# Mutating an antibody Fv against a RelE/ParE family toxin

The target was a type II toxin-antitoxin system RelE/ParE family toxin from Bryobacterales, or possibly one domain of it: MTRKVAYQGAVFAIAFAREQCGAYPGCEFFDGLAQLDKAKLMALFRIAGDHGKFFNPEKFGDLRGGLFEFKSFHIRMPFAYAKNERGLILITHGFIKKKAKTPKEEIARAWRIYEEDQAQTKLTIVGKTKR

The starting antibody Fv: VH: QVQLQESGPGLVKPSQTLSLTCTVSGYSGNTPDNWNWIRQHPGKGLEWIGYISDSGRTNYNPSLKSRVTISRDTSKNQFSLKLSSVTAADTAVYYCARQFFYLDYWGQGTLVTVSS VL: DVVMTQSPLSLPVTLGQPASISCRSSQSLLEEDVPPLLEWFQQRPGQSPRLLIYGGSNRASGVPDRFSGSGSGTDFTLKISRVEAEDVGVYYCYQTRYEPYTFGQGTKLEIK

Structure prediction before any mutation:
């Protein structure tokens, strides 16, 4: 089983977490974005992948407990560091921030996806991302 | 290396459906890609038709949206174009192309002529 | 739709001389913190298009360094520092900032 890699950075690979059923909710969300929104998120993936630092609260959020998020306008993509693989950041899913939407439900969803991914010991990265 | 190859009939009658398949080889499925159809009219240059993403989401040029269906068969590493109700204006070379942010791999192209 | 206007449409060039192709978009492709969503393609006679430049200025893998891209906003330029016989073909700019994605009309480069 092969991981879906959004960006291979100098310090971290940025990849999408896989649910136990075989779905990649972060990748499915990313695929549905307009090209400009993808490009803006890719710029954030490059910062995280190449430097491993997050200090701009307009671009990166701390959701506590080792969960973080990429932020672009209304788009949010939660992520966490993989426990079992060095140099790997896992994006769990994406959502559109709305006033009525509870952050607790999105945090719970992120941790469920993360734990399902981390239980799958056969996931591998096959080669490098072009460009 | 990723390779793409178009296949399908080179001649289609007016009012019928143009149907093409792109076969993808050398692809590991390790990036979030869009699978595009692009056509080139004689003397008019290139026109983006649309794409289907790895997750099955489609995006079509509004000028063709009412007539276009792009679909995937992931078990065969293929994606397909159907263009309905064709006219002579649909005569073109049809290309499939991979997009990971950029259109970096193209098929060889296949000429489809619409003629009675 | 965003209109991509190329200039010139026909470009005869002497071997070894520079060539310059302009592409103007009807809307700005400039965005904070991202490269312009603009690509350049080369189509040699009888071949499919080949990616030359992405992000306005970055050469694709395997593209000779005599090709360069520049510009931002609405105005973009592809330059060939020394034209070779193998550079004959049609060159296209292409934007993906706005849907539908659109190509320029093409510039046919020929050797005088």

The site centred on a helical stretch of the target. The heavy chain met target E28, F30, D31, K38 and M42, along with a loop at K4 and V5. The light chain covered target Q35, L36, A39 and K40 and reached K59.

Numbering is sequential along each chain. Every structure and binding outcome here came from computation, not experiment. Each round mutated the parent, the best design up to that point.

## Round 1: heavy Y102V and light D33L

Heavy Y102V with light D33L reduced predicted binding. Heavy 102 in CDR-H3 had no stable target contact either way. In CDR-L1, light D33 had formed a salt bridge with target K59, whereas leucine only grazed target A43 and K59. The lost charge pair was a plausible cause, though it was not isolated.

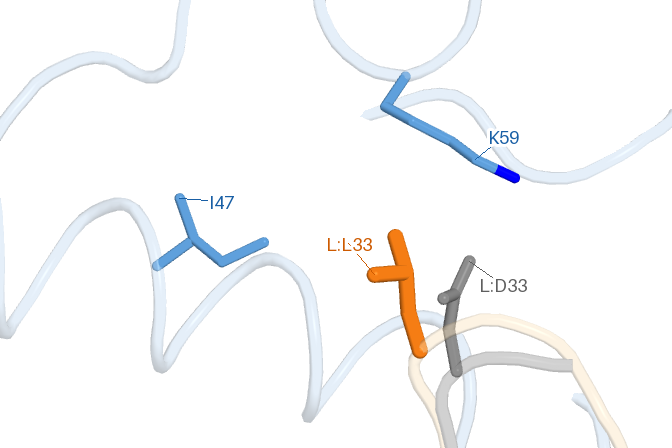
Light D33L near target I47 and K59, with the old side chain gray, the new one orange and target residues blue. These views use one predicted model apiece and draw its polar contacts as dashes; the text goes by what most predictions agree on, which may be fewer bonds.

## Round 2: heavy R57Y

Predicted binding improved with heavy R57Y in CDR-H2. Arginine had hydrogen-bonded to the backbone of target E28 and rested on G32; tyrosine lay against target D31 and G32. Glycine leaves a helix surface exposed, which may suit a flat ring. This design became the parent.

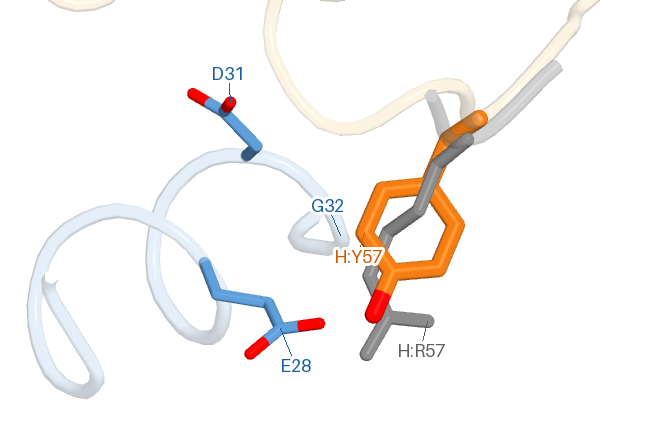
Heavy R57Y beside target E28, D31 and G32.

## Round 3: heavy T31P and S53E

Together, heavy T31P and S53E sharply reduced predicted binding. Heavy T31 in CDR-H1 had brushed target V5, and heavy S53 in CDR-H2 had sat against target D31. The mutant could not be placed reliably. Glutamate may have repelled the aspartate, or proline may have distorted its loop.

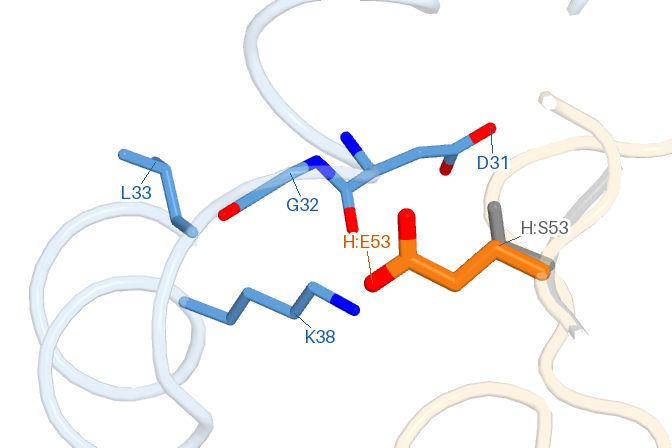
Heavy S53E with target D31, G32, L33 and K38.

## Round 4: light L37V

Light L37V in CDR-L1 was expected to reduce affinity greatly. Leucine had leaned on target Q35 and L36, and the mutant gave no dependable complex. The shorter, β-branched valine perhaps could not fill the same space.

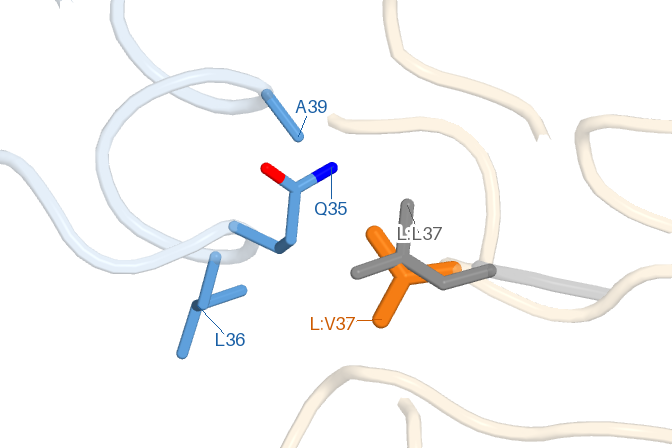
Light L37V near target Q35, L36 and A39.

## Round 5: heavy S55R and F101R

Heavy S55R plus F101R left predicted binding much reduced. Heavy S55 had touched target E28 and hydrogen-bonded to D31, while heavy F101 in CDR-H3 had lain against target F30, K38 and M42. The new arrangement was uncertain, but arginine could have crowded the serine's site or been repelled near target K38.

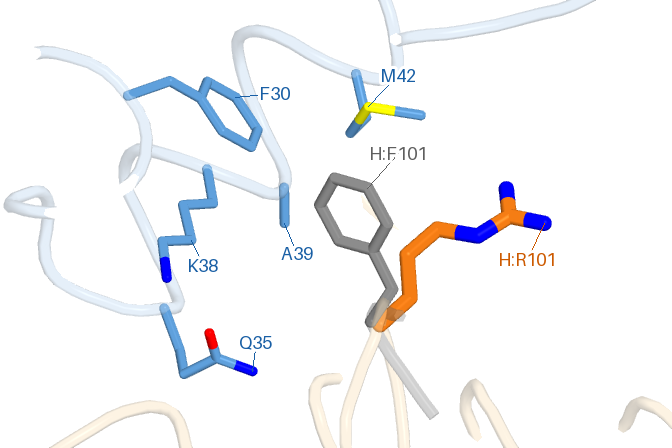
Heavy F101R among target F30, Q35, K38, A39 and M42.

## Round 6: heavy Y27I and S55A

A large reduction in predicted binding followed heavy Y27I and S55A. No trustworthy pose emerged. Alanine lacks the hydroxyl that heavy S55 had offered target D31, which may have mattered. Heavy Y27 had made no lasting target contact, but could have supported the shape of CDR-H1.

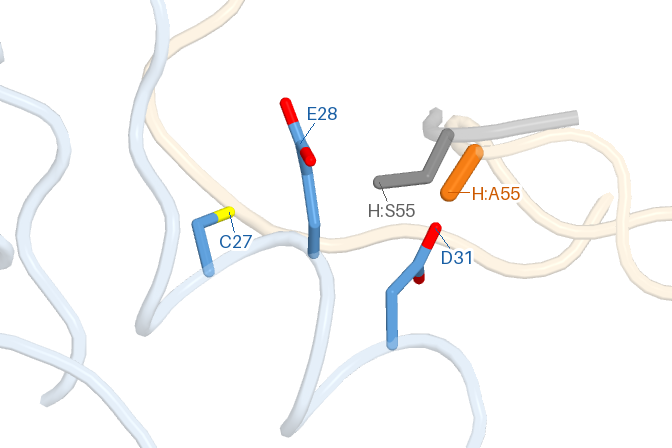
Heavy S55A beside target C27, E28 and D31.

## Round 7: light R97M

Predicted binding was essentially unchanged by light R97M in CDR-L3. Both side chains rested on target L36, suggesting that arginine's aliphatic stem mattered more than its charge. The parent kept arginine.

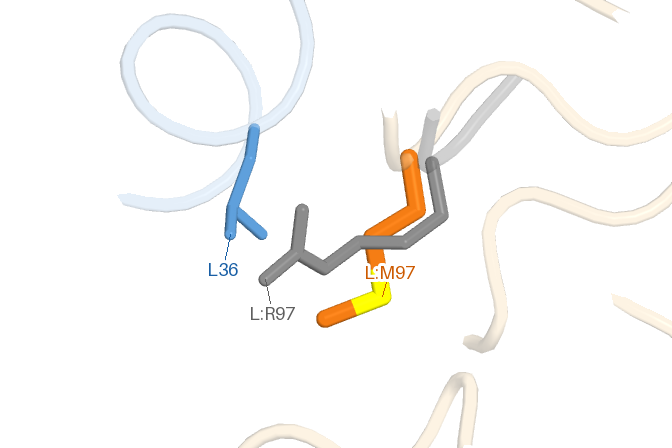
Light R97M next to target L36.

## Round 8: heavy Y57L

Heavy Y57L was expected to reduce affinity. Leucine kept the contact with target D31 but lost G32, and a new salt bridge from heavy D54 to target K4 did not compensate. The ring probably covered this surface better than a branched side chain could.

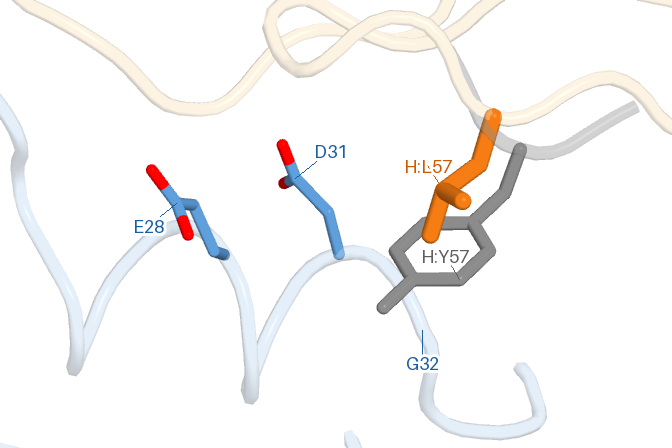
Heavy Y57L with target E28, D31 and G32.

## Round 9: light L37H

With light L37H, predicted binding was severely reduced. As with valine, the model could not settle on a complex. Since both a smaller residue and a polar ring fared badly, the surface at target Q35 and L36 seemed to favor leucine's shape as well as its hydrophobicity.

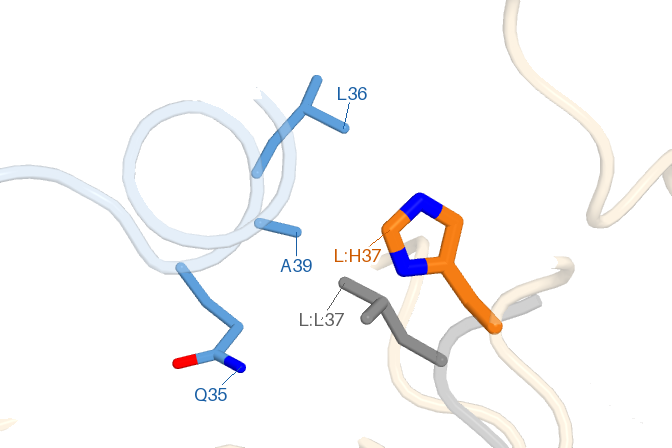
Light L37H beside target Q35, L36 and A39.

## Round 10: heavy D54R

Heavy D54R in CDR-H2 reduced predicted binding. Aspartate had only skimmed target D31; arginine formed a salt bridge with it, touched target C27 and hydrogen-bonded to the backbone of target V5. However, heavy G29 lost its bond to target K4, and heavy F101 lost contact with target F30. Accommodating arginine apparently cost more than it returned.

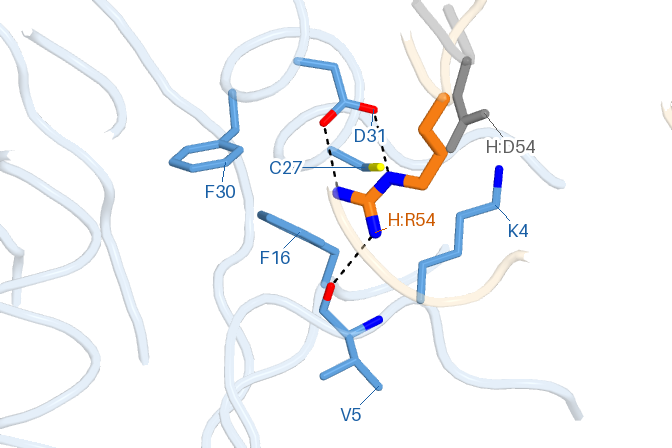
Heavy D54R among target K4, V5, C27, F30 and D31.

## Round 11: light R97Y

Affinity was expected to fall with light R97Y. Tyrosine met target L36 as arginine had, so the contacts did not explain the result. Given that methionine was tolerated, a flexible chain may fit better here.

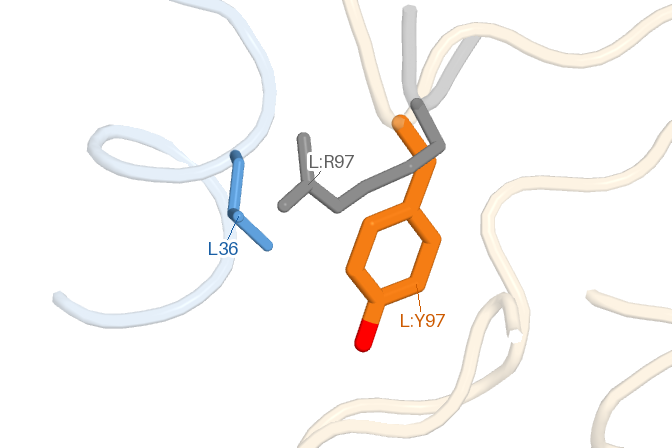
Light R97Y next to target L36.

## Round 12: heavy G29S and Y57R

Combining heavy G29S with the reversion Y57R strongly reduced predicted binding. In CDR-H1, glycine's backbone hydrogen bond to target K4 gave way to a glancing contact. Arginine traded tyrosine's packing against target D31 and G32 for a salt bridge with target E28. Round 2 suggested that the reversion explained some of the loss, and serine may have added to it.

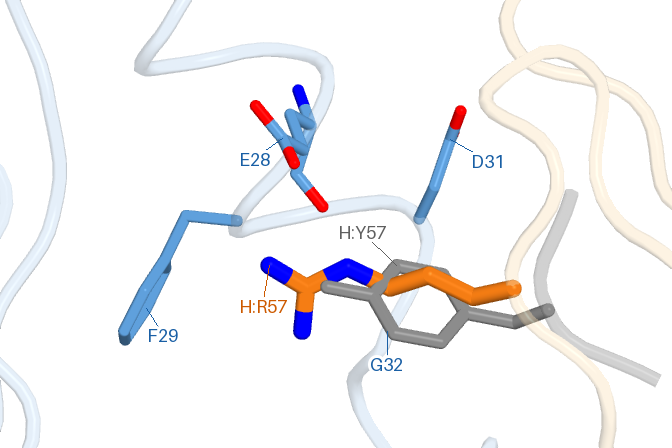
Heavy Y57R near target E28, F29, D31 and G32.

## Round 13: heavy F100V and Y102F

The CDR-H3 mutations heavy F100V and Y102F were expected to reduce affinity substantially. In the parent, heavy F100 lay on target M42 and heavy Y102 grazed target R46; neither replacement held a contact. Heavy F101 also lost target K38, although light Y101 gained a hydrogen bond to the backbone of target Q35. Thinner packing was a likely cause, but neither mutation was tested alone.

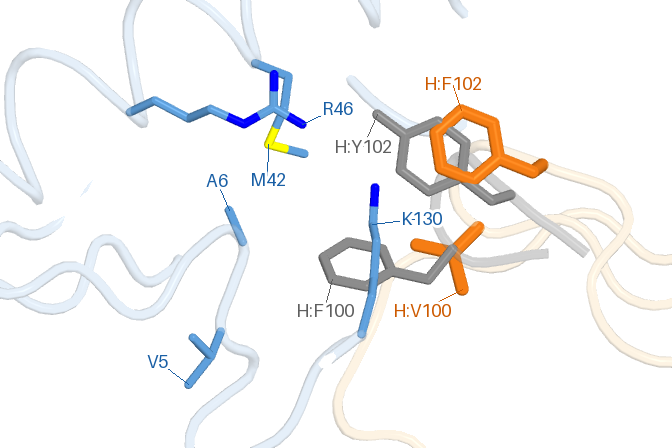
Heavy F100V and Y102F with target V5, A6, M42, R46 and K130.

## Round 14: heavy G29D and light Y101E

Heavy G29D with light Y101E improved predicted binding. In CDR-L3, light E101 hydrogen-bonded to target Q35, which tyrosine had scarcely reached, while heavy F101 lost its backbone bond to that residue. Heavy D29 gave up glycine's bond to target K4 and only brushed V5, but heavy N30 gained packing against target K4 and hydrogen bonds to the backbone of target T2 and R3. Either region could have supplied the gain, and both mutations were carried forward.

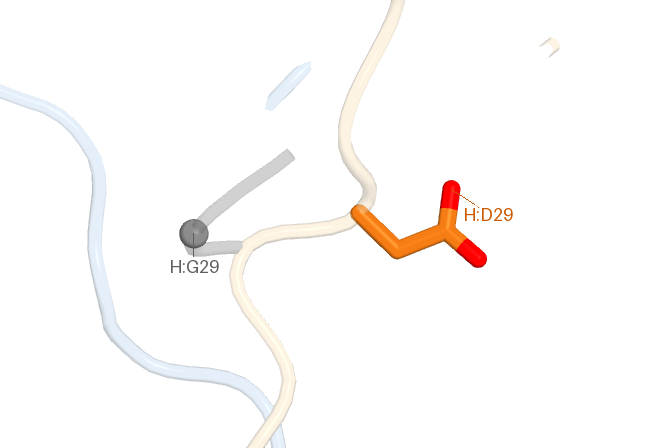
Heavy G29D, with the old binder overlaid on the new pose and no target residue near enough to draw.

## Round 15: heavy T31Y and light D33K

Predicted binding dropped steeply with heavy T31Y and light D33K, and the docking became unreliable. Light D33 had paired with target K59, so lysine probably brought like charges together. Tyrosine might also have been too bulky where heavy T31 had just reached target V5.

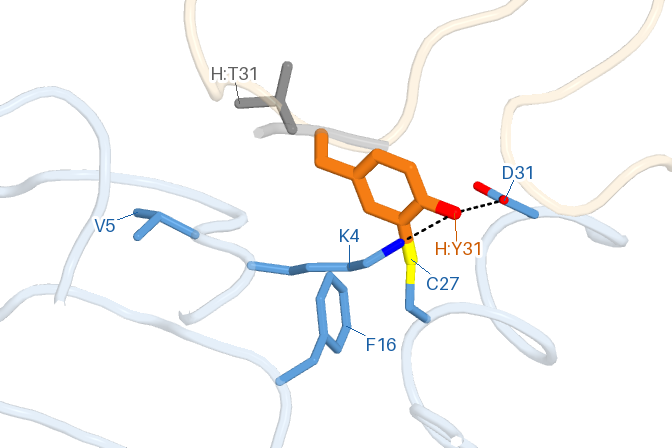
Heavy T31Y among target K4, V5, F16, C27 and D31.

## Round 16: heavy Y51L

Heavy Y51L in CDR-H2 reduced predicted binding. Tyrosine had made marginal contact with target Q35, and leucine made none that persisted. So small a difference explained little; the ring may have braced neighboring loops.

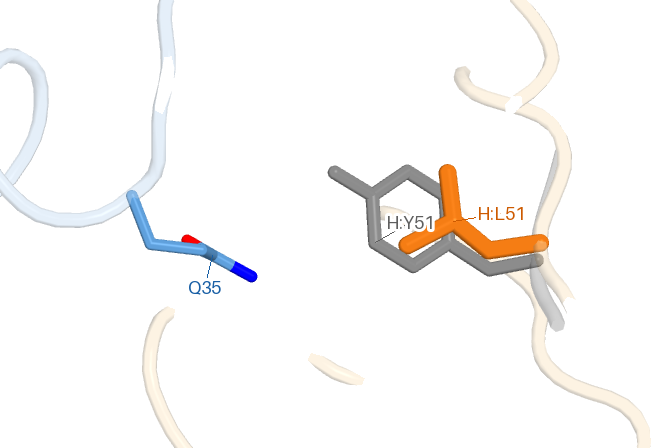
Heavy Y51L near target Q35.

## Round 17: heavy F101E

Heavy F101E was expected to enhance affinity. Phenylalanine had contacted target F30, K38, A39 and M42; glutamate kept M42 and formed a salt bridge with target R46. Elsewhere, heavy P32 gained target C27 and light L37 gained target A39, while light E31 lost its salt bridge to target K40. Matching the nearby positive charge seemed to outweigh the aromatic packing, and the mutation was kept.

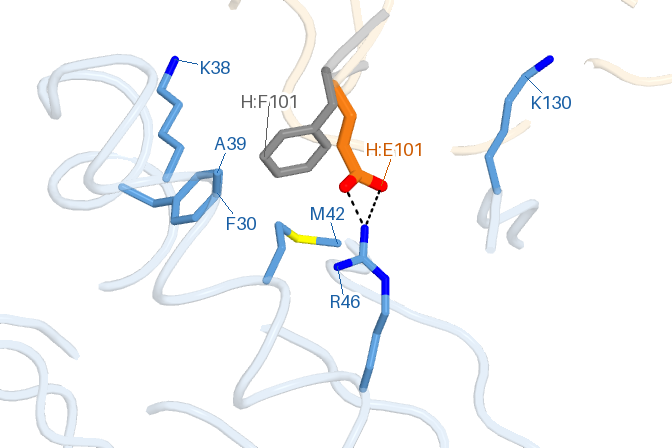
Heavy F101E with target F30, K38, A39, M42 and R46.

## The design with heavy G29D, R57Y, F101E and light Y101E

Round 17 gave the best design, with predicted binding greatly improved over the start and a confidently modelled interface: VH: QVQLQESGPGLVKPSQTLSLTCTVSGYSDNTPDNWNWIRQHPGKGLEWIGYISDSGYTNYNPSLKSRVTISRDTSKNQFSLKLSSVTAADTAVYYCARQFEYLDYWGQGTLVTVSS VL: DVVMTQSPLSLPVTLGQPASISCRSSQSLLEEDVPPLLEWFQQRPGQSPRLLIYGGSNRASGVPDRFSGSGSGTDFTLKISRVEAEDVGVYYCYQTRYEPETFGQGTKLEIK

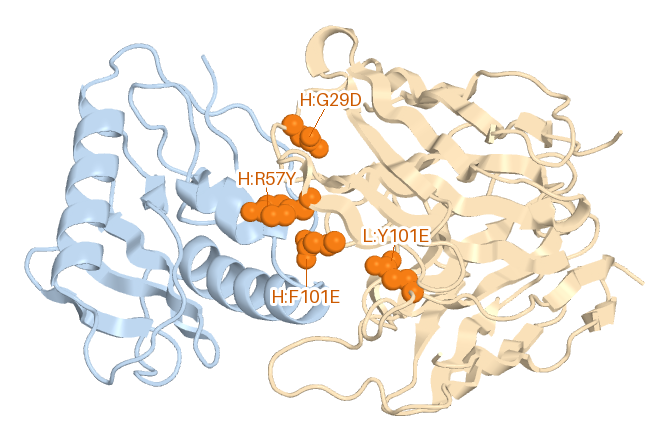
The whole final complex, with the target pale blue, the binder pale orange and side chains that differ from the start as orange spheres.

## What this target wants

The predictions favored acidic side chains at heavy 101, facing target R46, and light 33, facing target K59. They also favored light E101, bonded to target Q35, together with heavy D29, though these were only tested as a pair. Around target D31 and G32, they preferred tyrosine at heavy 57 and, on less direct evidence, small serines at heavy 53 and 55.

The favored packing placed light L37 on target L36 and A39, a flexible arginine or methionine at light 97 on target L36, and heavy F100 on target M42. Heavy N30 held the target's N-terminal loop and heavy P32 lay against target F16, C27 and F30, but neither was varied.

The predictions argued against valine or histidine at light 37, tyrosine at light 97, and leucine at heavy 51 or 57. They also disfavored arginine at heavy 54, where new local contacts came with losses elsewhere in the interface.